# Mutating a nanobody against a bacterial isomerase

The target was bacterial 1-(5-phosphoribosyl)-5-[(5-phosphoribosylamino)methylideneamino] imidazole-4-carboxamide isomerase.

Target sequence: MLVIPAIDLRDGKCVRLKQGDYAQETIYSDHPWKMALDWDVQGAQYLHLVDLDGAKTGRIENSDAIKGILDKLKVPCELGGGIRDEKTIAEALSWGIDRVIIGTKAIQDPQWLFNMTLAFPGKIALGIDAKDGKIAVSGWLEVSQITVEQFLDKVNDWPLAAIIYTDISKDGMLSGPNVETTALLASKSKPLVIASGGVSSVNDINNLKIAGVKAAIIGKALYDGKMTLQNALEAAAG

Starting nanobody, numbered sequentially: QVQLQESGGGLVQAGGSLRLSCAASGNLSRLAVLGWYRQAPGKEREFVAAIARGGTTSYADSVKGRFTISRDNAKNTVYLQMNSLKPEDTAVYYCASIREDYWGQGTQVTVSS

Backbone model:
Amino acid sequence: MLVIPAIDLRDGKCVRLKQGDYAQETIYSDHPWKMALDWDVQGAQYLHLVDLDGAKTGRIENSDAIKGILDKLKVPCELGGGIRDEKTIAEALSWGIDRVIIGTKAIQDPQWLFNMTLAFPGKIALGIDAKDGKIAVSGWLEVSQITVEQFLDKVNDWPLAAIIYTDISKDGMLSGPNVETTALLASKSKPLVIASGGVSSVNDINNLKIAGVKAAIIGKALYDGKMTLQNALEAAAG
Amino acid sequence: QVQLQESGGGLVQAGGSLRLSCAASGNLSRLAVLGWYRQAPGKEREFVAAIARGGTTSYADSVKGRFTISRDNAKNTVYLQMNSLKPEDTAVYYCASIREDYWGQGTQVTVSS
């Protein structure tokens, strides 16, 4: 199983927000490339980058930090955070980003998502946030009538790189991921399904791996010291 | 191995219509997206239209409203209905499988004024 450390970027720094609250920030590094290098040295095979400023503006706001990471490392990186147009996708890919993550825009405009997967085959990851099997958008401001299963049926044949599945009830909670729901989605999905939210221990990684999940993003548990990346990688091995 | 074979090209007057077909053979029952590209002399190959197995379509801006892509999954065949043809539509038209990068040999479409 692939273990993917997360790096959240704000004002050129590596940070964590408490439950997504921009007023409750912890700064972990003034130099994000140093954090990325630390994950690389510990054996990371893939990195998950989020531009928290970009999430607010719809533009890439942390380009210097992102390019600094890409310049220092050969480890492939994915990038998310408010990316909503073709020019921005092309720009990120031109820097060497391996795949671009599209969230709310993709749910609101599936035709546009399809067009992007044609323009950038194998380079678009779909970010799905869900609660009780229903897709949430715009930070829960818009209630979707579409279930995760219904949306998967629409996009399952499209040339997506991956689907990043977040159970909102588990995100930022060190209470374990939604193993059963994530594994069910992975069993039906042609694209790679990446577990996100709630991964807090080696036991959680073992449970995801045994259930057939092929990749997981780890954030809070690594930064809070609840789990080391080395122990996570060992548990995910085989 | 997948094979794609185009047919239906030819010479047509401006304002006329043609229907291209792309017959797919081999293990295509699970193929995701099939499409059409075209290449005029001295130009790069350009996207025309694509259709997913589930029926979702996409068109280049230059052909929207004039061209219609469809597919028959039982026959493993994709069609391009080309209406209101213009001299600038003159090109070799290629059928392709987008993810798998298989290409047909192409069929010539010539639109005279």

All structures and binding effects here were computed, and only experiments could confirm them.

## 1. R53K and T56K

R53K with T56K was predicted to make binding far weaker than in the starting design. In CDR2, R53 had grazed target D157, while T56 had rested against target F114 and W158. The candidate could not be placed reliably, perhaps because a long, charged lysine suited those aromatic rings poorly.

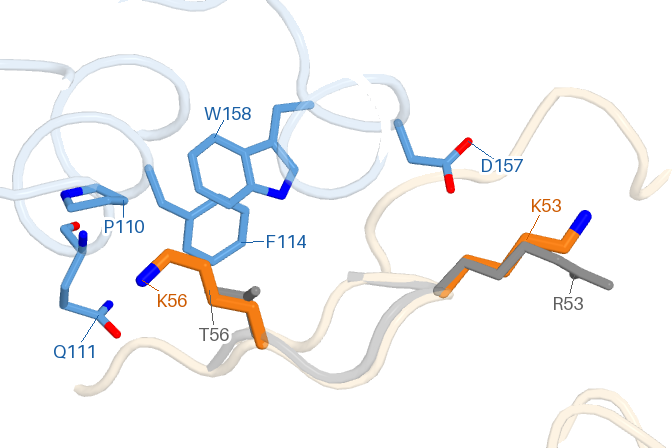
T56K and R53K overlaid on the earlier pose near target F114, D157 and W158, with old side chains gray, new ones orange and target residues blue. The close-ups each come from a single predicted structure, whose polar contacts are dashed; the text goes by what most predictions agree on, which may be fewer bonds.

## 2. G54R and S58A

Set against the starting design, the G54R and S58A candidate showed inferior predicted binding. In CDR2, R54 only brushed target D153 and D157. A58 kept serine's contact with target F114 but, lacking a hydroxyl, lost the hydrogen bond to target N115, a plausible contributor to the decline.

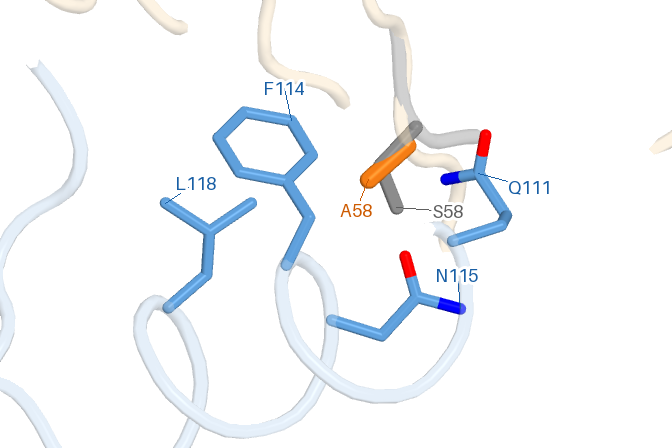
S58A beside target F114 and N115.

## 3. V33Y and A52M

For V33Y with A52M, the computed effect on binding was strongly unfavorable. V33 in CDR1 and A52 in CDR2 had both leaned on F114, in a target helix. No dependable pose emerged, suggesting too little room for one or both larger side chains.

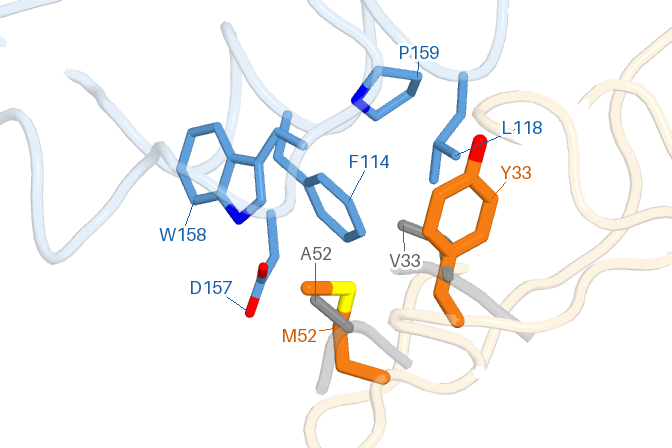
V33Y and A52M near target F114 and L118.

## 4. A32Y and V33M

A32Y with V33M was expected to leave the nanobody a much poorer binder. These CDR1 positions had touched target D157 and F114, respectively. Added bulk may have crowded the loop, but the modelled complex was too uncertain to show it.

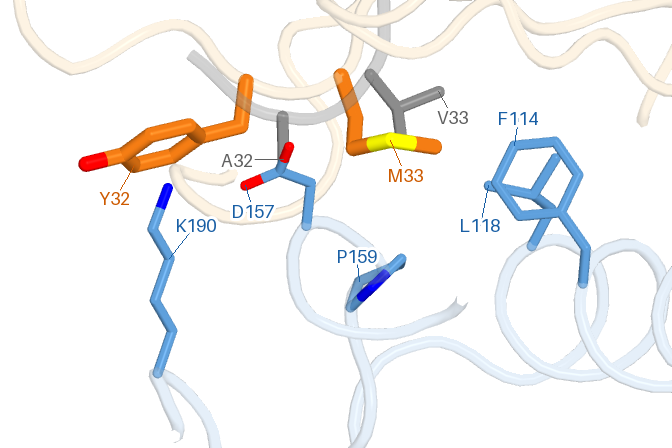
V33M and A32Y near target F114 and D157.

## 5. T56G

Compared with the start, still the best design so far, T56G was far inferior in predicted binding. Glycine removed the side chain that had met target F114 and W158, and no clear pose remained. Lost packing, a floppier CDR2 or both could have been responsible.

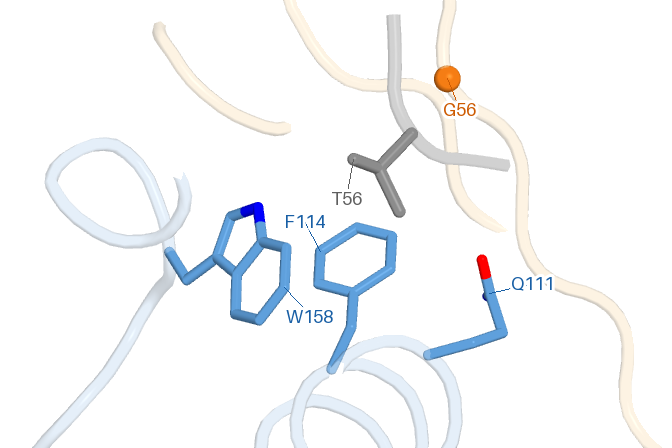
T56G beside target F114 and W158.

## 6. A32I and R99F

A32I with R99F had a very unfavorable effect on modelled binding. A32 had contacted target D157, while R99 in CDR3 had lain against target P159 and hydrogen-bonded to the target backbone at W158 and L160. A phenylalanine ring cannot donate such bonds, which may partly explain why the candidate found no settled position.

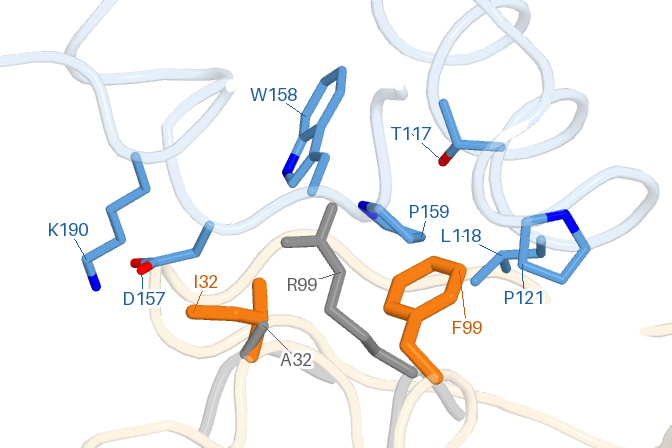
R99F and A32I overlaid on the earlier pose near target D157, W158 and P159.

## 7. A52I, T57W and I98Y

Together, A52I, T57W and I98Y were predicted to weaken binding greatly. A52 had touched target F114, I98 in CDR3 had touched target L118, and the T57 backbone had hydrogen-bonded to target Q111. All three side chains grew, but without a trustworthy pose, any crowding could not be traced to one.

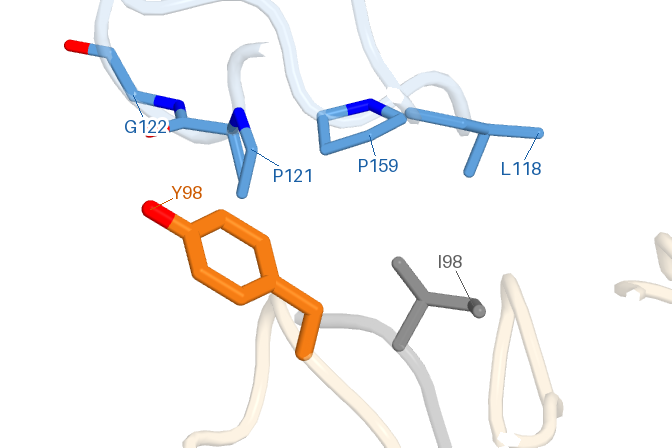
I98Y near target L118, P121 and P159.

## 8. R99I

Weighed against the best design so far, R99I fell far short in computed binding. Isoleucine could not replace arginine's hydrogen bonds to the target backbone at W158 and L160, and the placement became uncertain. This single mutation suggested that arginine's reach and polar tip mattered.

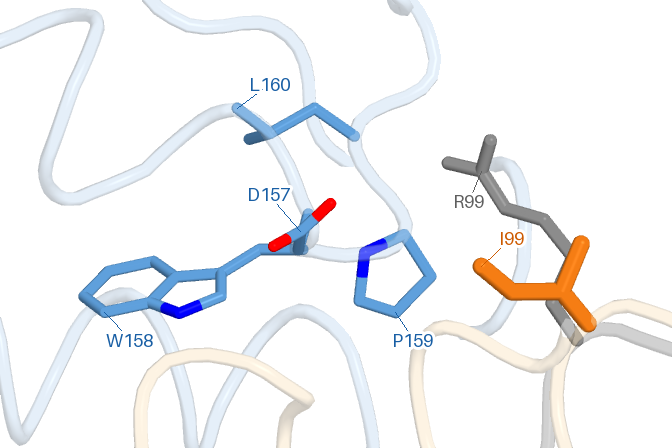
R99I beside target W158, P159 and L160.

## 9. A50Y

The predicted effect of A50Y on binding was sharply unfavorable. The small CDR2 alanine had sat against target L118. Tyrosine probably could not fit the same space, and no convincing complex resulted.

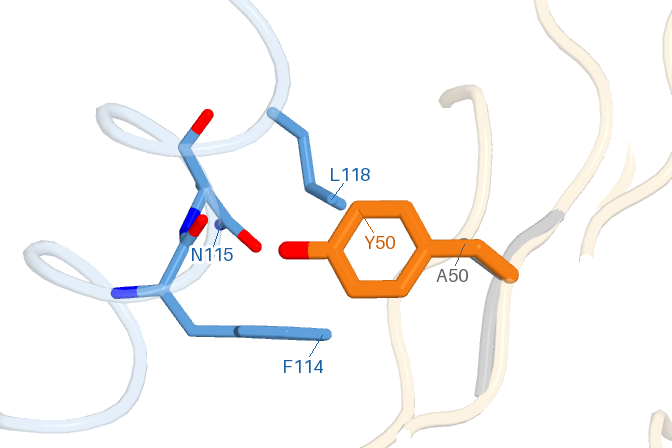
A50Y overlaid on the earlier pose near target F114, N115 and L118.

## 10. R30D and T56S

R30D with T56S was predicted to strengthen binding, and both were carried forward. S56 retained threonine's packing with target F114 and W158 and added a hydrogen bond to the latter. In CDR1, R30 had made no lasting contact, whereas D30 lightly touched target D157 and K190, whose positive charge may have favored aspartate.

Nearby, binder L31 gained contact with target D157 and P191, and binder V33 with target L118, while binder A32 lost its packing with target D157. Neither mutation could be credited alone.

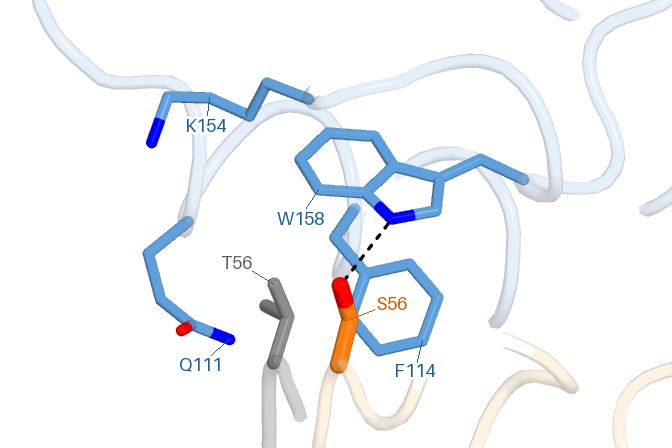
T56S beside target F114, K154 and W158.

## 11. A32S

Set against the new best design so far, A32S showed superior predicted binding and was kept. Neither alanine nor serine at this CDR1 position touched the target consistently. Packing with target P121 passed from binder R99 to binder I98, but the contacts did not clearly explain the gain.

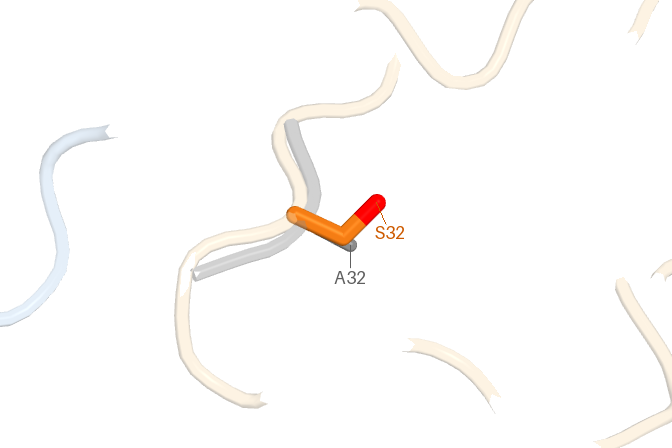
A32S, with no target residue close enough to be drawn.

## 12. S56T and S58A

For S56T with S58A, the modelled effect on binding was highly unfavorable. Both serines had touched target F114, with S56 hydrogen-bonding to target W158 and S58 to target N115. No reliable pose survived. As in candidate 2, losing the hydroxyl at position 58 was a possible cause, though never an isolated one.

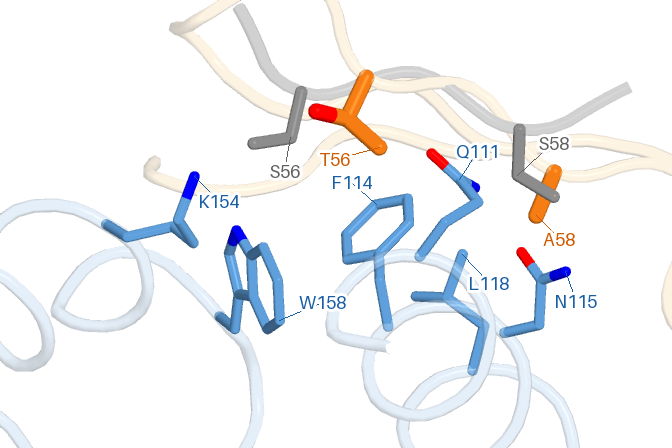
S58A and S56T near target F114, N115 and W158.

## 13. T57L and I98D

T57L with I98D was expected to make the nanobody bind far less tightly. T57 had bonded to target Q111 through its backbone, which leucine could in principle also do. I98 had nestled against target L118 and P121, so putting a charge on that nonpolar patch seemed the likelier problem, although the pose was unresolved.

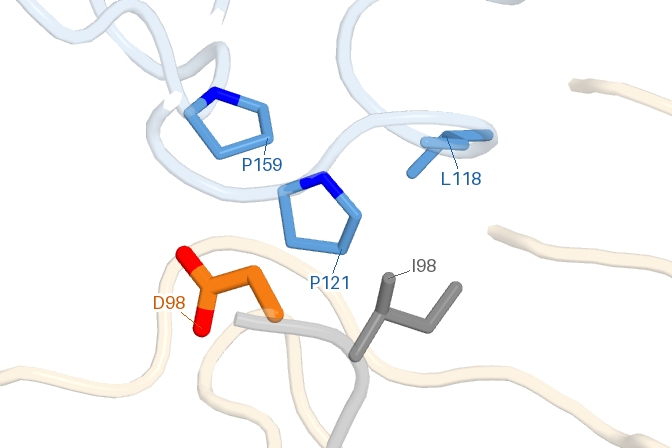
I98D near target L118, P121 and P159.

## 14. G54R and S58D

Next to the best design so far, G54R with S58D was greatly inferior in predicted binding. The G54 backbone had hydrogen-bonded to target D157, and S58 had engaged target F114 and N115. The candidate lacked a credible pose. Arginine may have restricted the loop, or aspartate may have been costly to bury beside an aromatic ring.

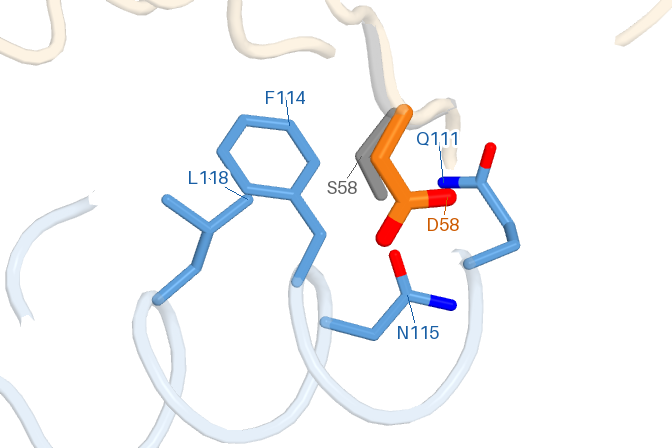
S58D overlaid on the earlier pose near target F114 and N115.

## 15. S32G, S56T and T57I

S32G, S56T and T57I together had a favorable computed effect on binding, and all were kept. G32 grazed target D157, where serine had made no stable contact. T56 stayed against target F114 and W158 but gave up serine's hydrogen bond, and I57 preserved the backbone bond to target Q111.

In CDR1, D30 gained a salt bridge with target K190, and V33 gained packing with target D157 and W158, while L31 withdrew from target D157, K190 and P191. Glycine may have let this loop resettle, but its share was not tested separately.

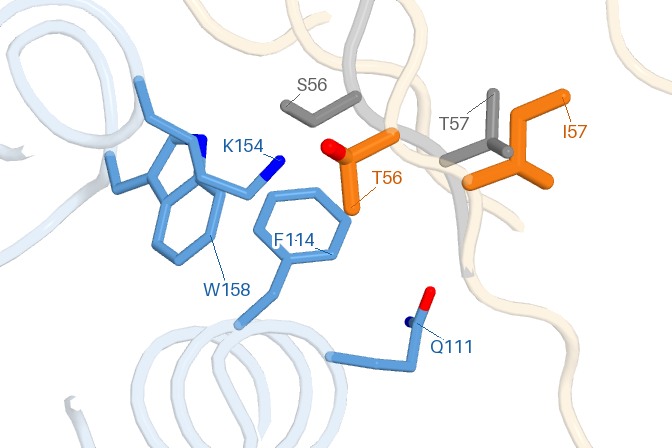
S56T and T57I near target Q111, F114 and W158.

## What the predictions favored

Candidate 15 was the best overall, with far better predicted binding than the start, from which it differed by R30D, A32G and T57I.

Final sequence: QVQLQESGGGLVQAGGSLRLSCAASGNLSDLGVLGWYRQAPGKEREFVAAIARGGTISYADSVKGRFTISRDNAKNTVYLQMNSLKPEDTAVYYCASIREDYWGQGTQVTVSS

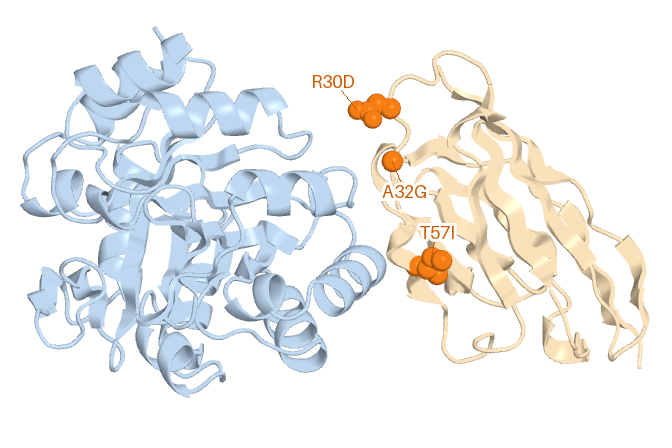
The final complex, with the target pale blue, the binder pale orange and side chains that differ from the start as orange spheres.

On the target's helix, the predictions favored compact binder residues: V33, A52 and threonine or serine at 56 against target F114, and A50 against target L118, which also met the binder's hydrophobic I98 and framework F47. Binder S58 supplied a hydrogen bond to target N115, while position 57 reached target Q111 through its backbone.

On the target's loops, they favored an acidic binder D30 facing target K190, backbone bonds from binder V33 and R53 to target D157, and a long binder R99 against target P159 and K190.

They disfavored bulk at binder position 50, glycine at 56 and a hydrophobic replacement at 99. Combined mutations also argued, less directly, against enlarging 32, 33, 52 or 54, replacing S58, or adding charge at 56 or 98.